Researcher: The target is the ribosomal silencing factor RsfS from Pyramidobacter.

Target sequence: MNENTHKIQEELVSALLDKRALDVLSMDVGAVTPLADGFIVASGNSDVHMSALVNAVTDCLDRLRADYRVEGAMSSQWTLIDAGDLVIHIFSVKAREFYKVERLWGDVPVQRYESRD

Starting nanobody: QVQLVETGGGLVQPGGSLRLSCTASGYSIDNYVMNWVRQAPGKGLEWLSGINKDGDLTYYVDSVKGRFTISRDNAKNTLYLQMNSLQPDDTAVYFCAREEVSRFGSLMDYWGQGTQVTVSS

Structure prediction before any mutation:
């Protein structure tokens, strides 16, 4: 992961933490896939909270003039923001457990971030 | 080749019950999230319920919670939807759908042909 991408990742994590995102992780995935350099994963505790997290991410990317695409599961409980080198995953708390996230990414090293009070 | 076949639809009176089945062939369903989706006449697709790979967690859209129960029998390679307290608004074609889940998102990549449920007032 290059230095510019790492700085963007730090800004996105900070924006999520400022909005009280739950269970925030980052992953450096460039060695295991050509599709992205890093993932960021976070959870929201309500539909309103999830929307606020998505908006925090997209507002941050807009300020940085990054291109992105927002996609989502049909259930609306998992939103993906594809920013090219970085992919941001926003889950509801229930969906994070339902999809067994650790099984999806258990083979990739992760960094966990403490929630902000 | 993955194939999903729904059965159990039909005509039922309001307040009645139906049990839909979806039998998979060409793969074992225990590796996939499985879903029920319906399409009412002239309407778009409506996701109803999902069940995770192990069957220990289920999720429902609010409008069917408490009335519909999703379950799976991995030994029979079959997904079920028990529908109780059916009302005319439940009239639709009901599809089962396989959900491929990856670290890059999810996609319902294989769908059954659908089974018609009609609740006549």
């Amino acid at each position: 992961m290059n230095e510019n991408t790492h700085k963007i990742q730090e800004e996105l994590v900070s924006a999520l933490l400022d909005k009280r995102a739950l269970d925030v992780l980052s992953m450096d995935v460039g060695a295991v896939t050509p599709l992205a350099d890093g993932f960021i994963v976070a959870s929201g505790n309500s539909d309103v909270h999830m929307s606020a997290l998505v908006n925090a991410v997209t507002d941050c990317l807009d300020r940085l003039r990054a291109d992105y695409r927002v996609e989502g599961a049909m259930s609306s409980q998992w939103t993906l923001i594809d920013a090219g080198d970085l992919v941001i995953h926003i889950f509801s708390v229930k969906a994070r457990e339902f999809y067994k996230v650790e099984r999806l990414w258990g083979d990739v090293p992760v960094q966990r971030y403490e929630s902000r009070d | 080749q993955v194939q999903l076949v729904e059965t159990g639809g039909g005509l039922v009176q309001p307040g009645g019950s139906l049990r839909l089945s979806c039998t998979a062939s060409g793969y074992s369903i225990d590796n996939y999230v499985m879903n029920w989706v319906r399409q009412a006449p002239g309407k778009g697709l409506e996701w109803l319920s999902g069940i995770n790979k192990d069957g220990d967690l289920t999720y429902y859209v609010d409008s069917v919670k408490g009335r519909f129960t999703i379950s799976r029998d991995n030994a029979k390679n079959t997904l079920y939807l028990q529908m109780n307290s059916l009302q005319p608004d439940d009239t639709a074609v009901y599809f089962c759908a396989r959900e491929e889940v990856s670290r890059f998102g999810s996609l319902m990549d294989y769908w059954g042909q659908g089974t018609q449920v009609t609740v006549s007032s």

Modeller: Every structure here is a computed model of the nanobody with its target, and every binding outcome is a prediction drawn from those models, not a measurement.

Researcher: The first trial is L57S in the binder's CDR2, numbering straight along the chain. How does it fare?

Modeller: It ranks worse than the starting design. Leucine rests against the target's helical residues E97 and F98, and with serine the model finds no reliable placement for the binder. A small polar side chain probably leaves too much of that surface uncovered.

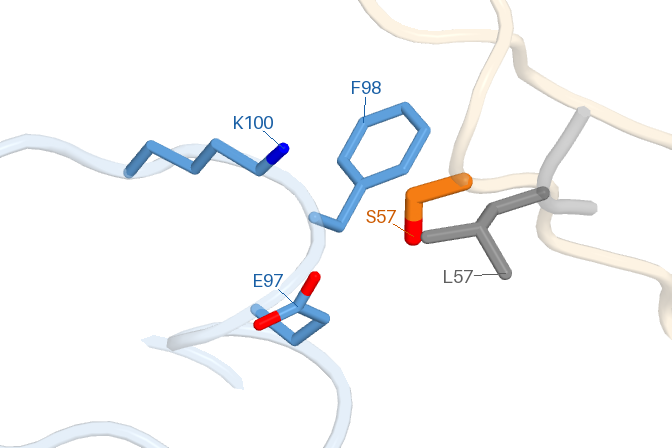
L57S beside target E97, F98 and K100, with the old side chain in gray, the new one in orange and target residues in blue. These views use one predicted model apiece and draw its polar contacts as dashes; the description keeps to bonds found in a majority of the models.

Researcher: What about N52S, in the same loop?

Modeller: That also ranks worse. The binder's N52 lies against target F98, while the serine variant has no dependable pose. Serine may be too short to maintain that contact.

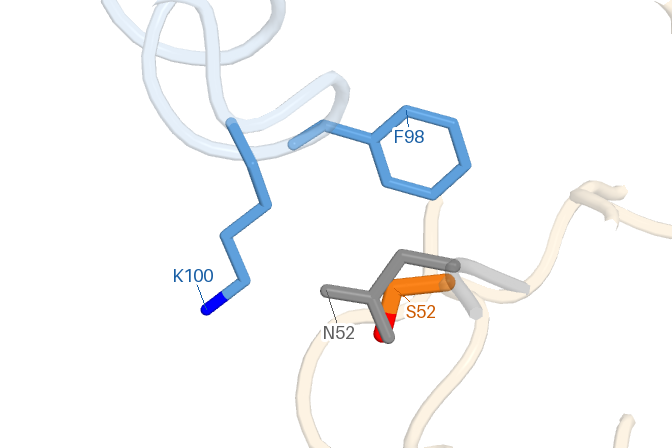
N52S laid onto the earlier design's pose, near target F98 and K100.

Researcher: And G105W, in CDR3?

Modeller: It ranks below the incumbent. Glycine only grazes the target's strand residues W78, L80 and H89, and tryptophan leaves the binding arrangement uncertain. There may be no room for its rings, or the loop may need glycine's backbone freedom.

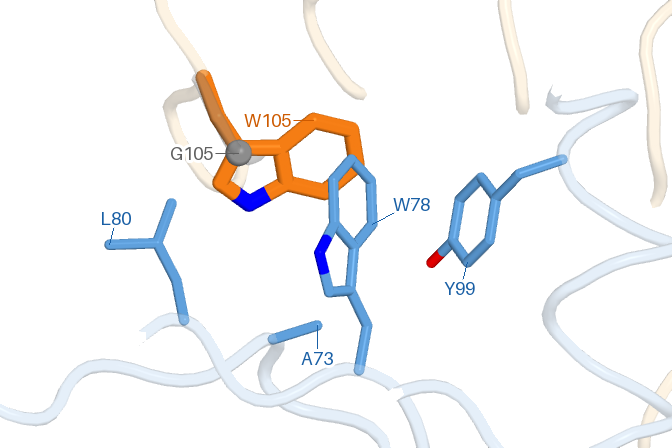
G105W superposed on the earlier design's pose, with target A73, W78, L80 and Y99.

Researcher: Back in CDR2, how does N52F do?

Modeller: Worse, so the starting design remains the incumbent. Replacing the asparagine beside target F98 with an aromatic ring yields no trustworthy pose. Since serine loses too, the position seems to suit asparagine's particular size and polarity.

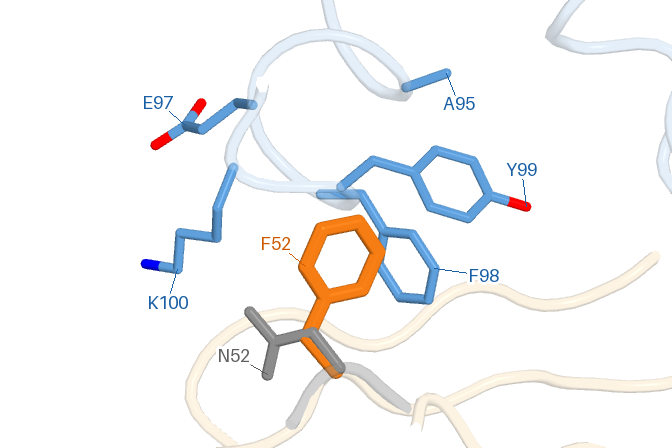
N52F laid onto the earlier design's pose, among target A95, E97, F98, Y99 and K100.

Researcher: Y59F removes a hydroxyl from CDR2. What happens?

Modeller: It ranks far better and becomes the incumbent. Tyrosine hydrogen-bonds to target Q77 and sits against Q77 and K94. Phenylalanine gives up the bond but keeps that packing and extends it to target A95 and F98. The backbone of binder T58 also gains a hydrogen bond to target K94.

Elsewhere, binder K65 no longer sits near the like charge of target K94, although binder V37 loses target M74 and binder D54 loses its salt bridge to target R103. The likely reading is that the ring settles more snugly against the helix without its hydroxyl, outweighing those losses.

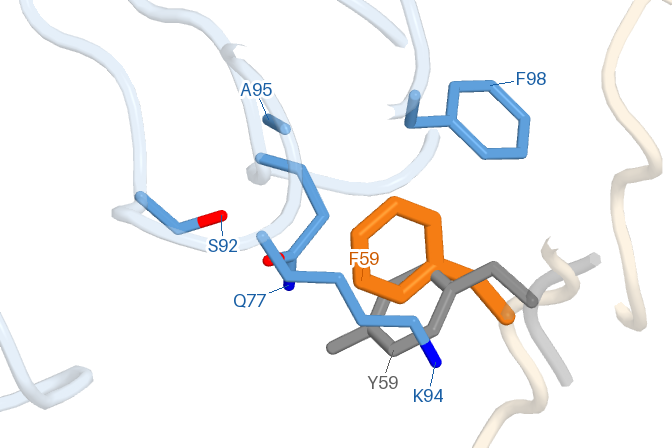
Y59F with target Q77, S92, K94, A95 and F98.

Researcher: With that carried forward, what does F59I do?

Modeller: The design ranks worse. Isoleucine still meets target Q77, K94 and F98, but misses A95, and the bond from binder T58 to target K94 disappears. Binder V37 regains target M74, which is not enough. A smaller, branched side chain apparently fits this patch less well than a flat ring.

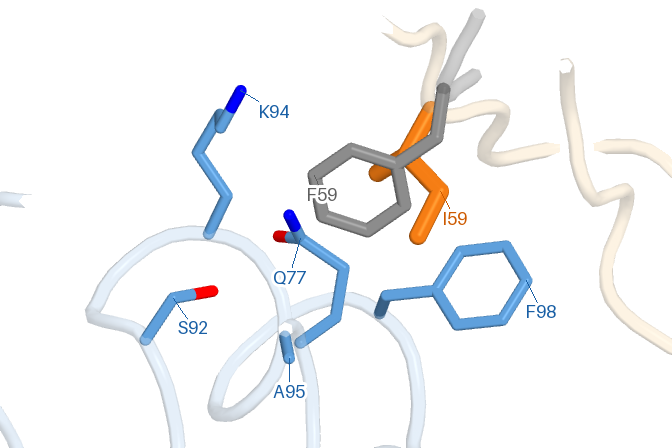
F59I facing target Q77, S92, K94, A95 and F98.

Researcher: And F59W?

Modeller: That one ranks far worse. Phenylalanine's fit against target Q77, K94, A95 and F98 gives way to a complex that cannot be modelled with confidence. Taken with tyrosine and isoleucine, this suggests a site shaped for a plain phenyl ring.

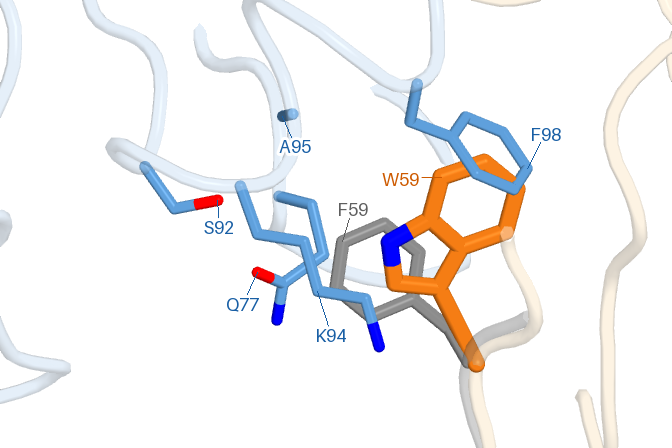
F59W overlaid on the earlier design's pose, with target Q77, S92, K94, A95 and F98.

Researcher: How does S102G, in CDR3, compare?

Modeller: It ranks far below the incumbent. Serine only brushes target W78 and L104, yet the glycine variant has no convincing pose. Those contacts do not explain so large a drop, though glycine might make the loop too flexible.

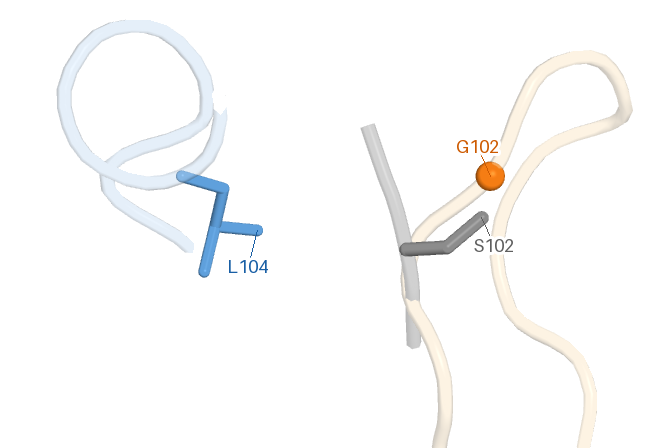
S102G next to target L104.

Researcher: What comes of I51L, in CDR2?

Modeller: It ranks better and is carried forward with Y59F. Both isoleucine and leucine make only glancing contact with target F98, so the differences lie elsewhere. Binder N52 gains a hydrogen bond to the backbone of target F98, and framework residues V37 and L45 come against target M74. A backbone hydrogen bond from binder R103 to target W105 is lost. Leucine may act indirectly, adjusting how the loop and framework sit.

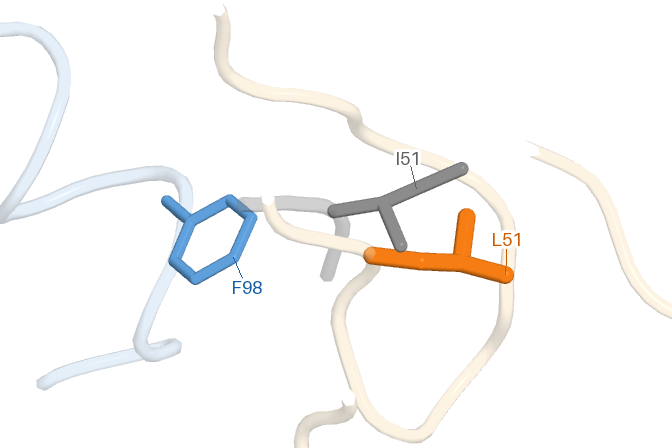
I51L near target F98.

Researcher: K53E reverses a charge in CDR2. Where does it rank?

Modeller: Better than the incumbent, so the change is kept. Neither lysine nor glutamate holds a lasting contact with the target, so direct contacts offer no explanation. One possibility is longer-range electrostatics, since this loop faces the target's positively charged K100 and R103.

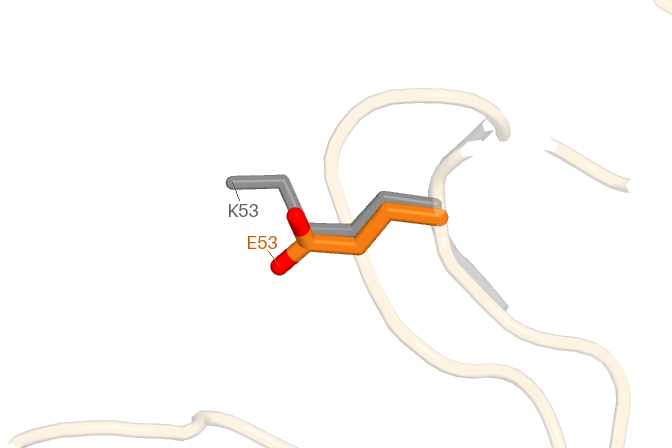
K53E, with no target residue close enough to be drawn.

Researcher: What about S102W, in CDR3?

Modeller: It ranks worse. Where serine skims target W78 and L104, tryptophan leans on target L35, and its neighbours rearrange. Binder R103 trades its backbone hydrogen bond to target H89 for one to W105. Binder F104 gains target T33 but loses A36 and V87, while binder D54 picks up target K100. With glycine also losing here, serine may help hold the loop in a shape that positions the residues after it.

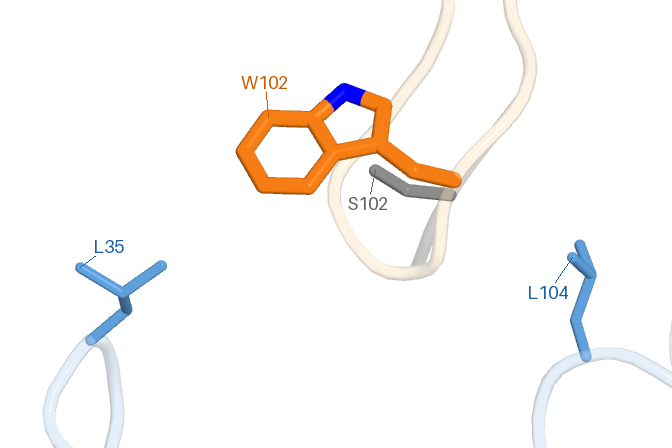
S102W with target L35 and L104.

Researcher: Next along the binder's loop is R103Y. How does that do?

Modeller: This change ranks worse as well. Arginine lies against target F39 and W105, hydrogen-bonds to the backbone of L104 and forms a salt bridge with D107. Its own backbone bonds to target H89. Tyrosine preserves the packing and the H89 bond and adds target V32, while binder D54 gains a salt bridge to target K100. The links to L104 and D107 vanish, however, suggesting that arginine's charged tip matters more than the added packing.

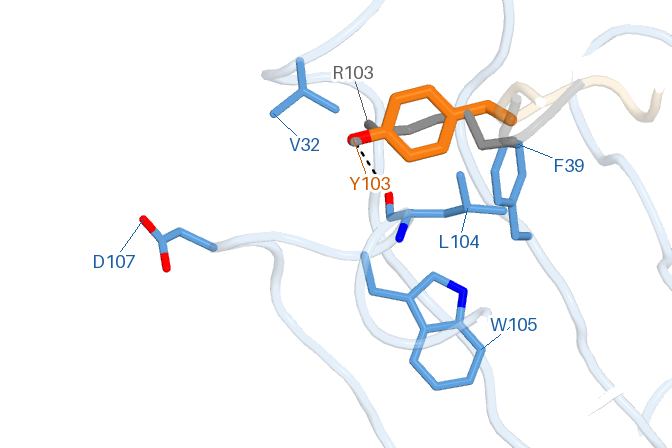
Binder R103Y among target V32, F39, L104, W105 and D107.

Researcher: F104Y adds a hydroxyl in CDR3. What is the result?

Modeller: The ranking is essentially unchanged, and the incumbent keeps phenylalanine. That ring nestles among target L35, A36, F39 and V87. Tyrosine retains L35 and F39 and hydrogen-bonds to target T33, but loses A36 and V87. The polar gain and nonpolar losses appear to cancel.

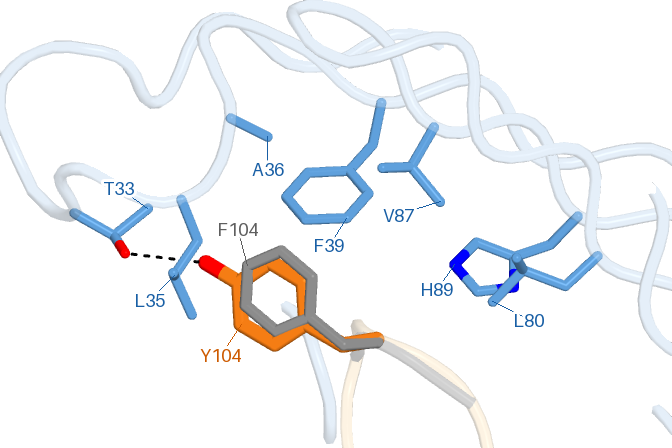
F104Y with target T33, L35, A36, F39, L80, V87 and H89.

Researcher: And R103G, in the same binder loop?

Modeller: It ranks worse. The backbone bond to target H89 survives, but arginine's contacts with target F39, L104, W105 and D107 go. In the framework, V37 and L45 lose target M74 and W47 loses target S75, although binder D54 gains a salt bridge to target K100. As with tyrosine, keeping the backbone bond seems insufficient without arginine's side chain.

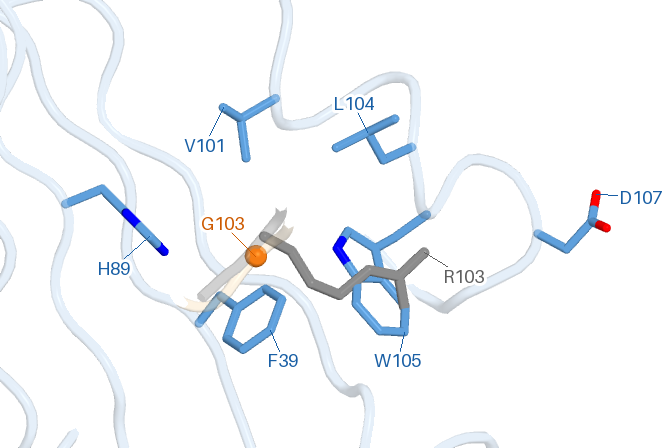
Binder R103G with target F39, H89, V101, L104, W105 and D107.

Researcher: How does V101L fare in the binder's CDR3?

Modeller: Leucine ranks worse than valine. Valine touches target W78, Y99 and L104, whereas leucine keeps only Y99. Both are hydrophobic, so the difference is probably shape, with the compact valine fitting better between those residues.

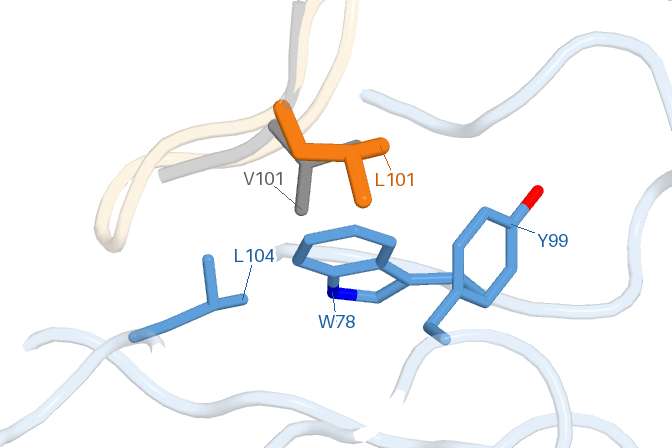
Binder V101L beside target W78, Y99 and L104.

Researcher: What does V33Y do in CDR1?

Modeller: It ranks far worse. Valine sits against the rings of target F98 and Y99, and with tyrosine no reliable complex emerges. The larger side chain plausibly crowds a spot that valine already fills.

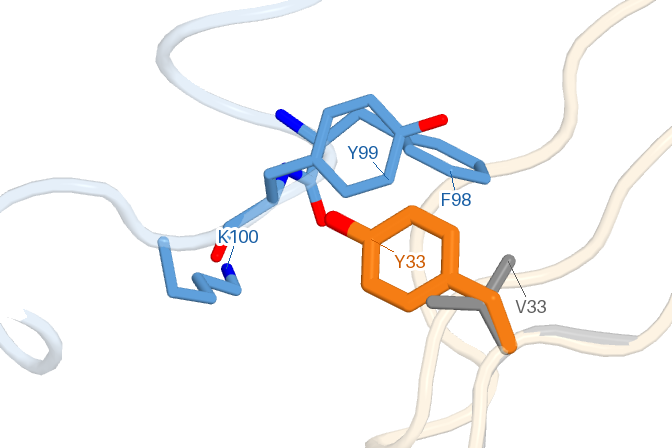
V33Y laid onto the earlier design's pose, near target F98, Y99 and K100.

Researcher: And the charge reversal E99R, in CDR3?

Modeller: Far worse than the incumbent. The binder's glutamate both rests against target Y99 and hydrogen-bonds to it, while the arginine variant's placement is unresolved. Arginine is longer and cannot stand in for a carboxylate as a hydrogen-bond acceptor, and either difference could be responsible.

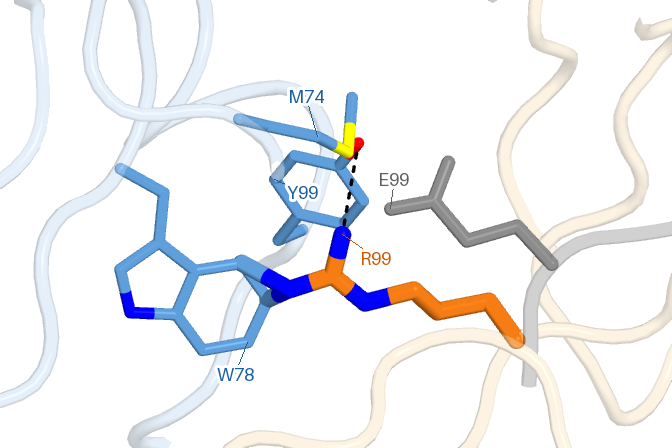
E99R with target M74, W78 and Y99.

Researcher: Which design comes out best overall?

Modeller: The one carrying Y59F, I51L and K53E. It ranks far better than the start, and its interface is predicted with confidence.

Final sequence: QVQLVETGGGLVQPGGSLRLSCTASGYSIDNYVMNWVRQAPGKGLEWLSGLNEDGDLTFYVDSVKGRFTISRDNAKNTLYLQMNSLQPDDTAVYFCAREEVSRFGSLMDYWGQGTQVTVSS

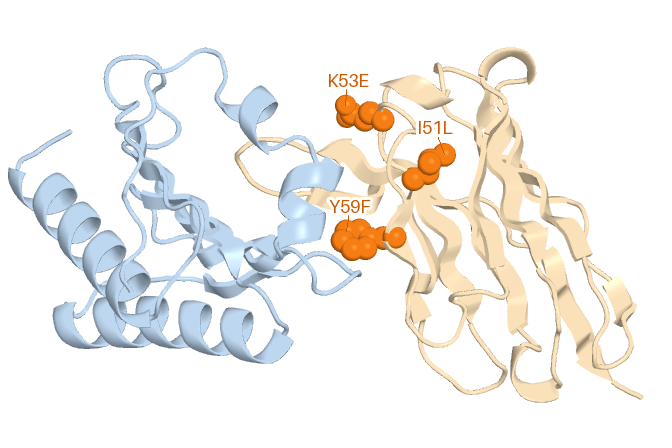
The whole final complex, with the target in pale blue, the binder in pale orange and the side chains that differ from the start as orange spheres.

Researcher: So what does this target want from a binder?

Modeller: The predictions favor a close fit along the target helix from K94 to Y99. On the binder, that means a plain phenyl ring at 59, leucine at 57, a small valine at 33, and hydrogen bonds from asparagine at 52 and glutamate at 99. Leucine at 51 and glutamate at 53 seem to help indirectly. In the final model, binder D54 and D56 pair with target R103 and K100, respectively.

In CDR3, the predictions favor compact valine at 101, serine at 102, arginine at 103 to reach target D107, and glycine at 105. Either phenylalanine or tyrosine serves at 104, against target L35 and F39. The binder's hydrophobic V37, L45, W47, M108 and W111 surround target M74, though no trial varies them.

The changes to avoid are added bulk at binder positions 33, 52, 59, 101, 102 and 105, trimming at 52, 57, 59, 102 and 103, and giving up the negative charge at 99 or the positive charge at 103.